# A nanobody against a DUF6415 family protein

The target was a DUF6415 family natural product biosynthesis protein from *Streptomyces decoyicus*, possibly a single domain of it.

Target sequence: MDTERAQLTAAEDAPPIDTATIEATIAQAVRAGNRPAVTGELVDLHTLLCGHIALLIPPVRTAAELLWRGGHEWHRQTARLDGIERQVAHGLGDSDFSGIVQVQLLARDCRWLLDECTTRVIR

Starting nanobody, numbered sequentially along the chain: QVQLVESGGGLVRTGGSLRLSCAASGSNLRNWLRKWYRQAPGLQREWIATITSGGVTGYASSVEGRFTGSRENEETVYLYLNNLEPEDTAVYYCEVIPYPPLRTYWGQGTQVTVSS

Structure prediction before any mutation:
């Protein structure tokens, strides 16, 4: 944990990231893939995951902009972020994937974003 | 506090076009997803479009190719409705997911009526 970064951000404009809540949503989405899920549960999970992803994309994209522009890692990060944004744009059940598969893909995206945020932004 | 206003609805003939607007105000609008839904009388609300904070769009199959969403700025998104059919008659709603708190908000809706 990097407490010096928290102290250096005295006038925080961005809301704090509640990693425990985001991890709980991801875990719930994984569990839903292991059991039959009702439509209302998938709607709730889709909404929560999209909200978490919307929270996490800006700081991860900002961190990616600190990389060497046009370099290999910048392209990889930028392409992944663009793909996540496209996945979030799908409505639940309105893609080639079933609703549960769609939620699981969003959970993977959310996990990747959270890990990137913890490693590159918060650390 | 989130404030959200849809506008641009009206009466149009089959084959006509409209532009709907969704204007939202509140803190940290940059991070918000915008979704469009519609509800015809006696039917459930139907998702029709999503516009991300980055301007990426997705559409329901029922409207793809006819409707186009775009983000004007942090506050305002549009939904362009083209080649309208009587089945498109509905109240159109804009939904935002503000941060924080993480929850959804809806406007009052704007009526679209397509006459044959």
């Amino acid at each position: 944990m990097d407490t010096e970064r928290a102290q250096l951000t005295a006038a925080e404009d961005a809301p704090p990231i509640d990693t425990a809540t985001i991890e709980a949503t991801i875990a719930q989405a994984v569990r839903a893939g292991n059991r039959p899920a009702v439509t209302g549960e998938l709607v709730d999970l889709h909404t929560l995951l999209c909200g978490h992803i919307a929270l996490l994309i800006p700081p991860v994209r900002t961190a990616a902009e600190l990389l060497w522009r046009g370099g290999h890692e910048w392209h990889r990060q930028t392409a992944r972020l663009d793909g996540i944004e496209r996945q979030v744009a799908h409505g639940l059940g309105d893609s080639d994937f079933s609703g549960i598969v769609q939620v699981q893909l969003l959970a993977r995206d959310c996990r990747w974003l959270l890990d990137e945020c913890t490693t590159r932004v918060i650390r | 506090q989130v404030q959200l206003v849809e506008s641009g609805g009206g009466l149009v003939r089959t084959g006509g076009s409209l532009r709907l607007s969704c204007a939202a105000s509140g803190s940290n609008l940059r991070n918000w997803l915008r979704k469009w839904y519609r509800q015809a009388p006696g039917l459930q609300r139907e998702w029709i479009a999503t516009i991300t904070s980055g301007g990426v769009t997705g559409y329901a199959s029922s409207v793809e190719g006819r409707f186009t969403g775009s983000r004007e700025n942090e506050e305002t998104v549009y939904l362009y409705l083209n080649n309208l059919e009587p089945e498109d008659t509905a109240v159109y709603y804009c939904e935002v997911i503000p941060y924080p708190p993480l929850r959804t908000y809806w406007g009052q809706g704007t009526q679209v009526t397509v006459s044959s």

Every structure and binding outcome described here was predicted by computation rather than measured.

## Mutant 1: L33→F, G58→N, Y59→V

The binder's L33, in CDR1, lay against target C50, A54 and V88. In CDR2, G58 grazed target A89 and Y59 grazed D94.

The predicted outcome was a binder far looser than the starting design, which remained the incumbent (the best design so far). No reliable pose emerged. Phenylalanine may have been too large for the leucine's niche, but the three substitutions could not be judged separately.

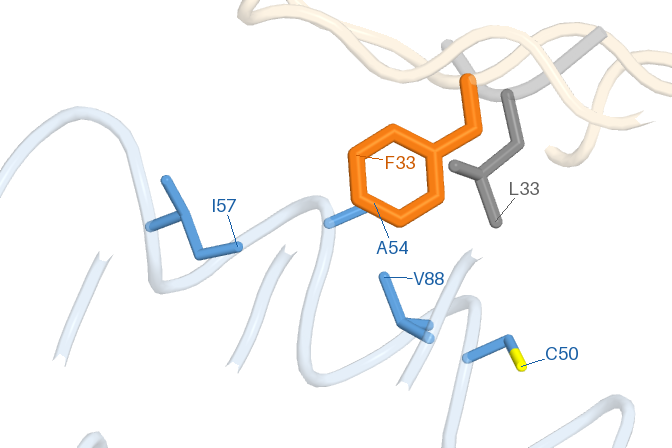
L33→F beside target C50, A54, I57 and V88, with the old side chain gray, the new one orange and target residues blue. In every panel, a dashed line is a polar contact in that particular model; the text counts only contacts that most of the models share.

## Mutant 2: N31→M, Y59→R, P100→F

N31, in CDR1, brushed target A54 and P58, and Y59 brushed D94. P100, in CDR3, rested on target P15.

Modelling estimated that the combination greatly diminished binding, and it was set aside. The complex could not be placed with confidence. Losing proline's backbone constraint may have loosened CDR3, although either accompanying substitution could have been responsible.

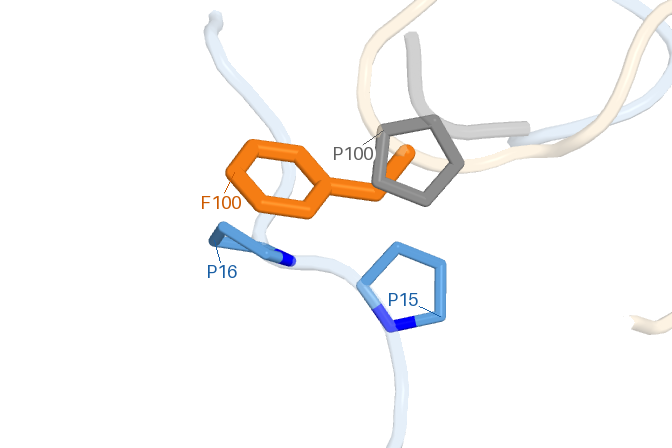
P100→F near target P15 and P16.

## Mutant 3: G54→T

The binder's G54, in CDR2, formed a hydrogen bond to target E85 through its backbone.

Introducing threonine brought a decline in predicted binding, so glycine stayed. T54 still hydrogen-bonded to E85 and also leaned against it, but binder T52 lost its contact with target A89. A side chain branched close to the backbone may have disturbed a loop shape that glycine adopted easily.

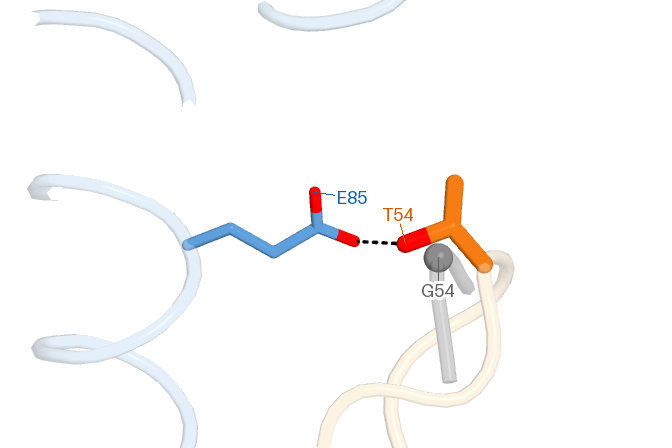
G54→T next to target E85.

## Mutant 4: T52→Q

T52, in CDR2, hydrogen-bonded to target E85 and nestled against both E85 and A89.

The mutant was predicted to be far looser than the incumbent and was dropped. It had no dependable pose. Glutamine can also donate hydrogen bonds, but its polar group sits farther from the backbone, so the site probably depended on threonine's compact geometry.

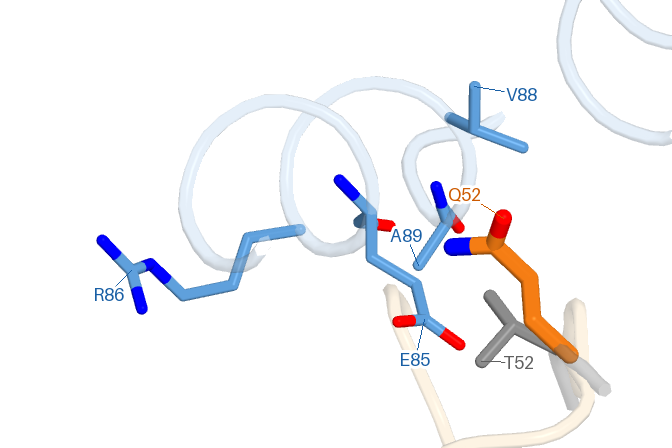
T52→Q overlaid on the earlier pose, with target E85, R86, V88 and A89.

## Mutant 5: R30→N, R34→M, P100→I

Neither R30 nor R34, both in CDR1, had a stable contact with the target. P100 sat against target P15.

The model estimated that these substitutions sharply weakened binding, and the incumbent stood. No credible complex formed. This was another unfavorable mutant lacking P100, which hinted at a role for the proline, but the loss of two arginines confounded that reading.

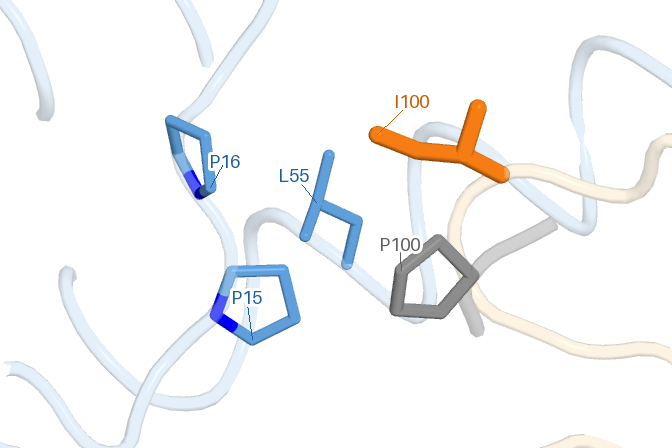
P100→I overlaid on the earlier pose, with target P15, P16 and L55.

## Mutant 6: S53→G

The binder's S53 made only glancing contact with target E85, although both its CDR2 neighbors hydrogen-bonded to that residue.

Introducing glycine improved predicted binding, and this mutant became the incumbent. G53 touched E85 just as lightly, so the contacts did not explain the gain. Glycine's backbone freedom may have let the loop hold T52 and G54 in place with less strain.

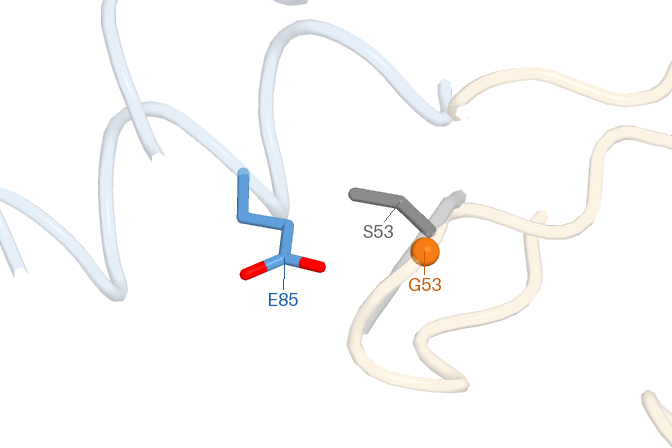
S53→G beside target E85.

## Mutant 7: V56→L

V56, in CDR2, lay against target E85 and R86.

The computed outcome was a much looser binder than the incumbent, so valine was retained. No convincing pose was found. Leucine is also hydrophobic, but it is longer and branches farther out, which suggested that shape mattered here more than added nonpolar surface.

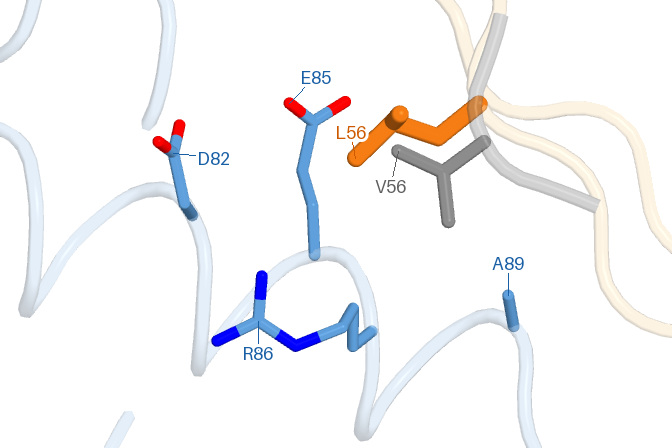
V56→L among target D82, E85, R86 and A89.

## Mutant 8: G54→F

The binder's G54 still supplied its backbone hydrogen bond to target E85.

By the model's estimate, phenylalanine severely diminished binding, and it was rejected. The mutant had no well-defined pose. Together with the milder penalty for threonine, this suggested that side chains here interfered with the loop's approach to E85, a large ring especially so.

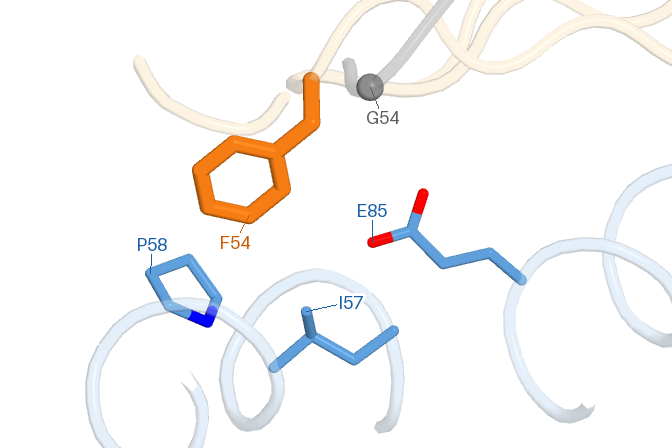
G54→F with target I57, P58 and E85.

## Mutant 9: L33→G

L33 covered a nonpolar patch formed by target C50, A54 and V88.

Introducing glycine caused a steep decline in predicted binding, and leucine was kept. The complex could no longer be modelled reliably. Removing the side chain probably left the patch uncovered and may also have made CDR1 more mobile.

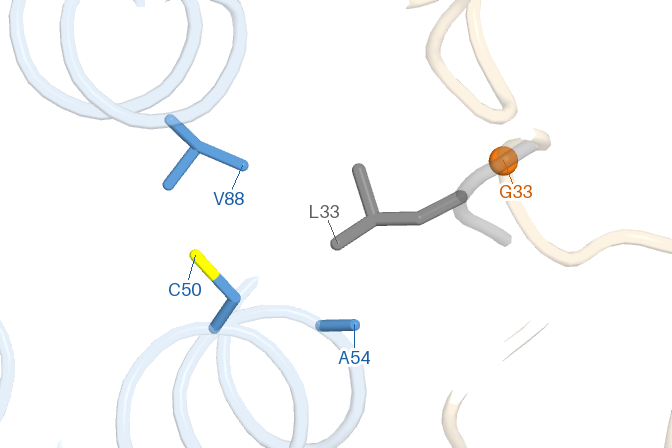
L33→G overlaid on the earlier pose, with target C50, A54 and V88.

## Mutant 10: Y99→F

In the incumbent, Y99 of CDR3 rested against target L55.

The mutant was predicted to be looser than the incumbent and was not adopted. F99 kept the L55 contact and also reached target P15 and D18, so broader contact did not mean a better result. Because the two residues differ only by a hydroxyl, that group probably helped to position the ring or suited its partly polar surroundings.

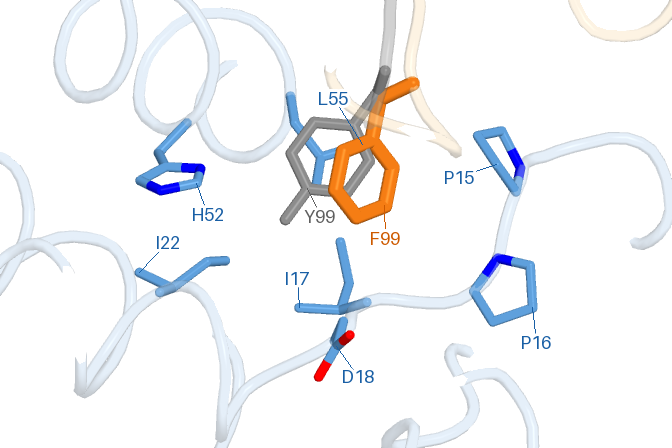
Y99→F with nearby target residues including P15, D18, H52 and L55.

## Mutant 11: T52→N, G58→W, P101→Y

T52 lay against target E85 and hydrogen-bonded to it, while G58 skimmed A89. P101, in CDR3, had no persistent target contact.

Modelling indicated that the trio greatly reduced binding, leaving the incumbent unchanged. No trustworthy pose resulted. Altering an E85 partner and adding two large rings were each plausible causes, and this mutant could not distinguish them.

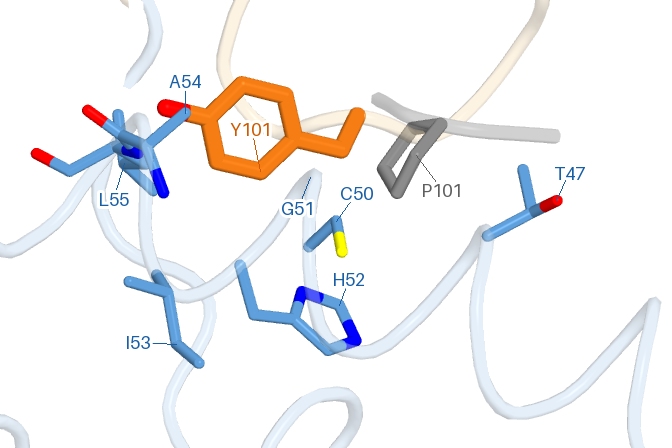
P101→Y overlaid on the earlier pose, with target residues including T47, G51, H52 and L55.

## Mutant 12: R30→N, I97→T, L102→Q

R30 lightly touched target A11, D13, A14 and P15. In CDR3, I97 grazed target T47 and G51, while L102 had no lasting contact in this incumbent.

Introducing all three improved predicted binding, and they were carried forward with S53→G. N30 settled against target A54 and hydrogen-bonded to its backbone, Q102 lay against L48, and T97 only brushed T47. Binder L33 lost its contact with target A54.

The short amide of N30 may have replaced a flexible arginine's scattered contacts with one defined bond. No single substitution could be credited, however, and R30→N had also appeared in the unfavorable mutant 5.

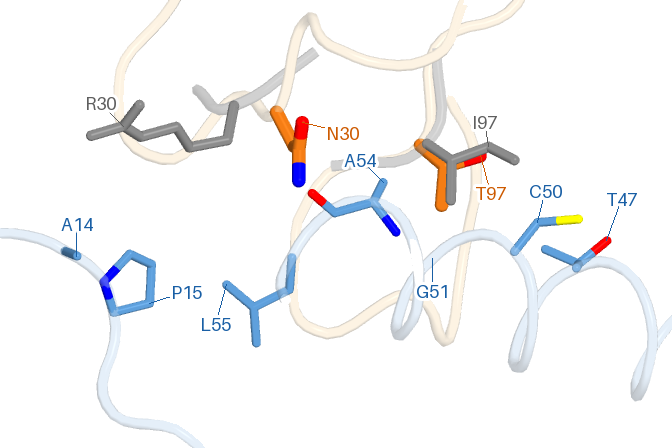
R30→N and I97→T with target residues including P15, T47, G51 and A54.

## Mutant 13: P98→V

P98, in CDR3, made no consistent contact with the target.

The predicted outcome was a tighter binder, which became the new incumbent. V98 did not engage the target either, but the interface shifted elsewhere. Binder W32 gained contacts with target P58 and V88, and L33 regained A54. Meanwhile, binder P101 lost the contacts it had by then made with target L48, G51 and H52. Releasing the proline constraint probably reshaped CDR3 and allowed CDR1 to seat more closely.

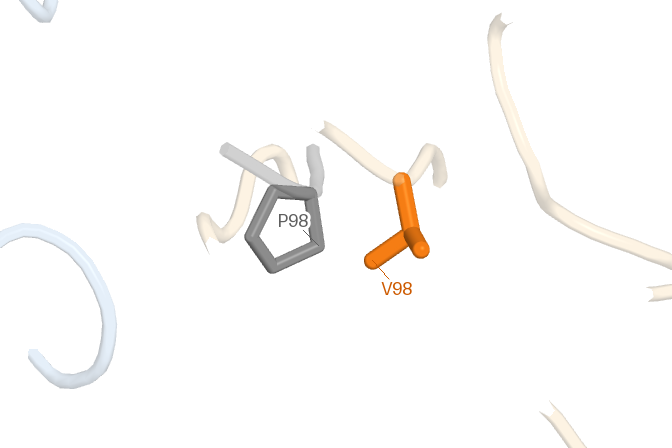
P98→V, with no target residue near enough to be drawn.

## Mutant 14: L33→D

L33 now rested on target C50 and A54.

The model estimated that aspartate drastically diminished binding, so it was discarded. No reliable pose remained. A carboxylate is costly to bury against a nonpolar surface. Read alongside the glycine mutant, this suggested that the site needed a hydrophobic side chain, beyond simply being filled.

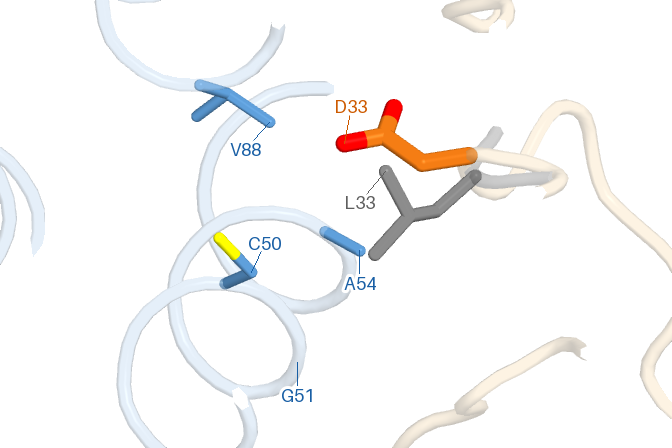
L33→D overlaid on the earlier pose, with target C50, G51, A54 and V88.

## Mutant 15: G58→M

The binder's G58 had only a marginal contact with target A89.

Introducing methionine produced a large drop in predicted binding, and glycine stayed. The complex could not be positioned confidently. This lone substitution showed that a faint contact need not mark a tolerant position. Glycine probably allowed a close approach that a side chain would obstruct or redirect.

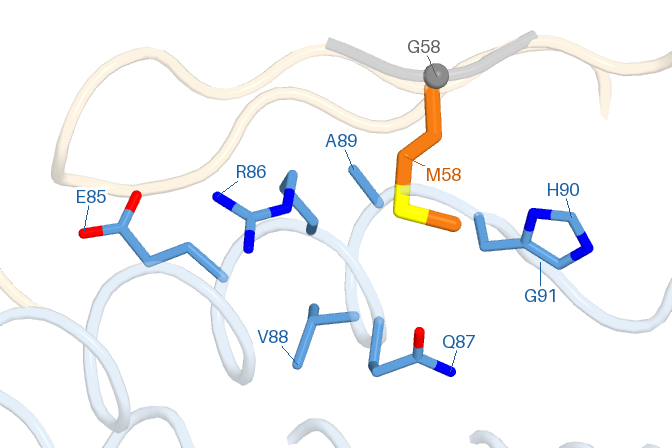
G58→M overlaid on the earlier pose, with target residues E85 through G91.

## Mutant 16: Y99→K

In this incumbent, Y99 lay against target G51 and L55 and hydrogen-bonded to the backbone of G51.

The mutant was predicted to be far looser than the incumbent and was set aside. It yielded no credible pose. Lysine can donate hydrogen bonds, but it lacks a flat ring and carries a charge. With the phenylalanine result, this suggested that both ring and hydroxyl contributed.

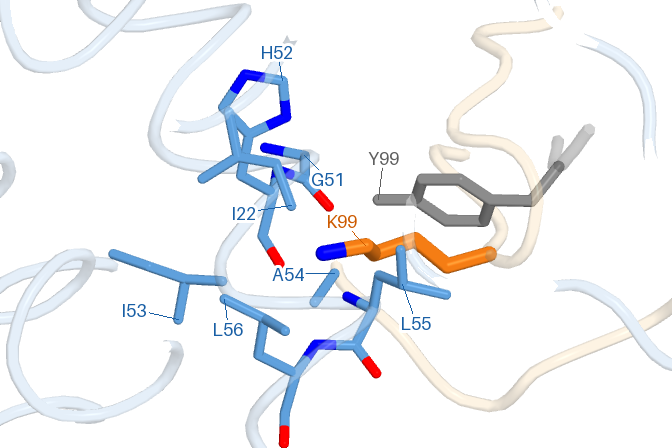
Y99→K overlaid on the earlier pose, with target residues including G51, H52 and L55.

## Mutant 17: N30→D, G54→S, G58→T

N30 touched target A54 and hydrogen-bonded to its backbone. Binder G54 made its backbone bond to target E85, and G58 grazed A89.

Modelling estimated that the combination greatly weakened binding, and it was not kept. S54 hydrogen-bonded to E85, while T58 bonded to the backbone of A89 and lay against A89 and H90. Binder L33 gained target V88, and framework W47 gained H90 and D94. However, D30 lost its hold on the target, and framework S61 lost its hydrogen bond to D94.

Aspartate lacks asparagine's side-chain donor, and replacing both glycines may have shifted CDR2. The new contacts apparently did not compensate, although the cost could not be assigned to one substitution.

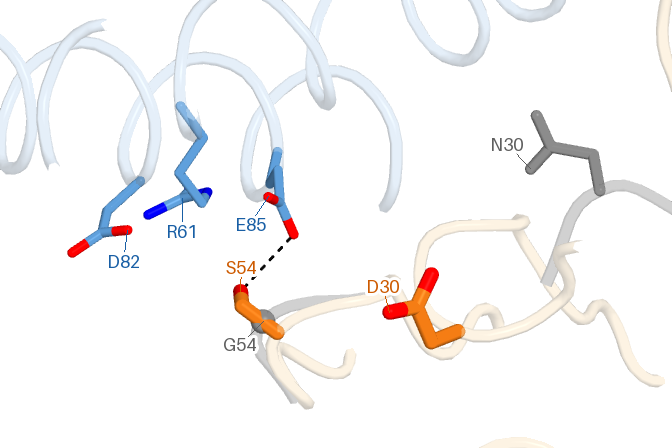
N30→D and G54→S, with the old binder overlaid on the new pose, beside target R61, D82 and E85.

## Mutant 18: T52→Y, P101→Y, Q102→T

T52 retained its contact and hydrogen bond with target E85, and P101 brushed Q7. Q102 lay against target G51 and hydrogen-bonded to the backbones of L48 and H52, with a further bond to H52.

Introducing these substitutions caused a large decline in predicted binding, and the incumbent stood. No dependable pose was obtained. Tyrosine may have crowded E85, and threonine was probably too short to reproduce glutamine's bonds, but neither effect was isolated.

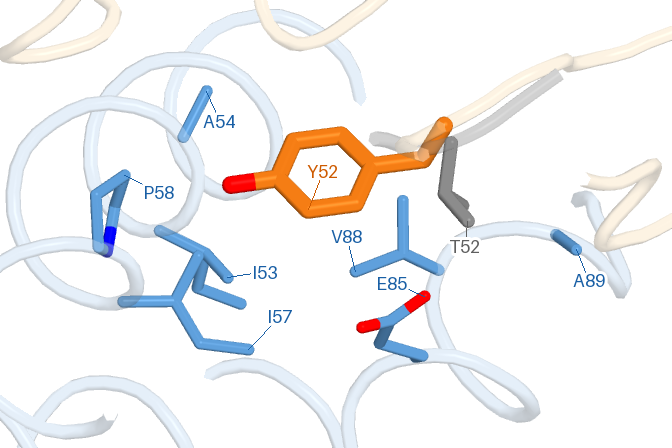
T52→Y overlaid on the earlier pose, with target residues including E85, V88 and A89.

## The resulting design

The best design was mutant 13, which carried R30→N, S53→G, I97→T, P98→V and L102→Q. It was predicted to bind far better than the starting nanobody, with a confidently modelled interface.

Final sequence: QVQLVESGGGLVRTGGSLRLSCAASGSNLNNWLRKWYRQAPGLQREWIATITGGGVTGYASSVEGRFTGSRENEETVYLYLNNLEPEDTAVYYCEVTVYPPQRTYWGQGTQVTVSS

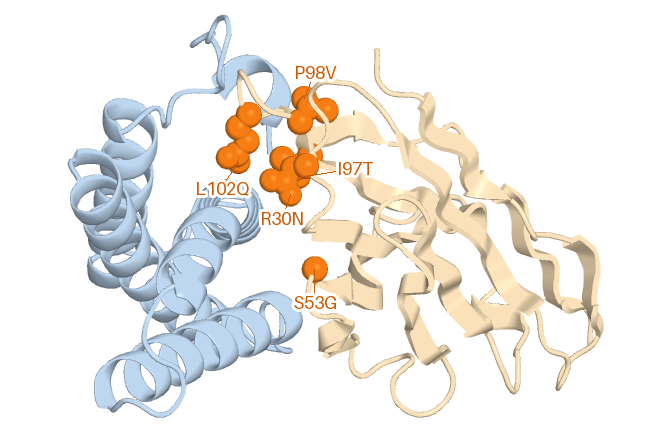
The final complex, with the target pale blue, the binder pale orange and side chains that differ from the start shown as orange spheres.

## What the predictions favored at this target

Around the target's helical E85, the predictions favored a compact CDR2: T52 and the backbone of G54 as hydrogen-bond partners, glycine between them, and V56 against target E85 and R86. Enlarging binder position 52, 54, 56 or 58 was unfavorable even as a single substitution.

The nonpolar surface around target A54 suited hydrophobic residues from CDR1. L33 covered target C50 and A54, and W32 spanned A54, I57, P58, E85 and V88. Glycine or aspartate at binder position 33 was strongly disfavored.

Along the target helix from L48 to L55, the favored design offered neutral polar groups to the backbone: N30 to A54, Y99 to G51, and Q102 to L48 and H52. Tyrosine outperformed both phenylalanine and lysine at position 99, whereas N30 and Q102 were never tested alone. Binder W47, T50, S61 and P100 completed the interface at target G91, A89, D94 and A11, respectively.

Overall, the predictions favored preserving these closely fitted contacts and adjusting the loop residues beside them, as with G53 and V98. They argued against adding bulk to CDR2, placing charge on the nonpolar patch, or treating extra contacts as sufficient evidence of a better fit.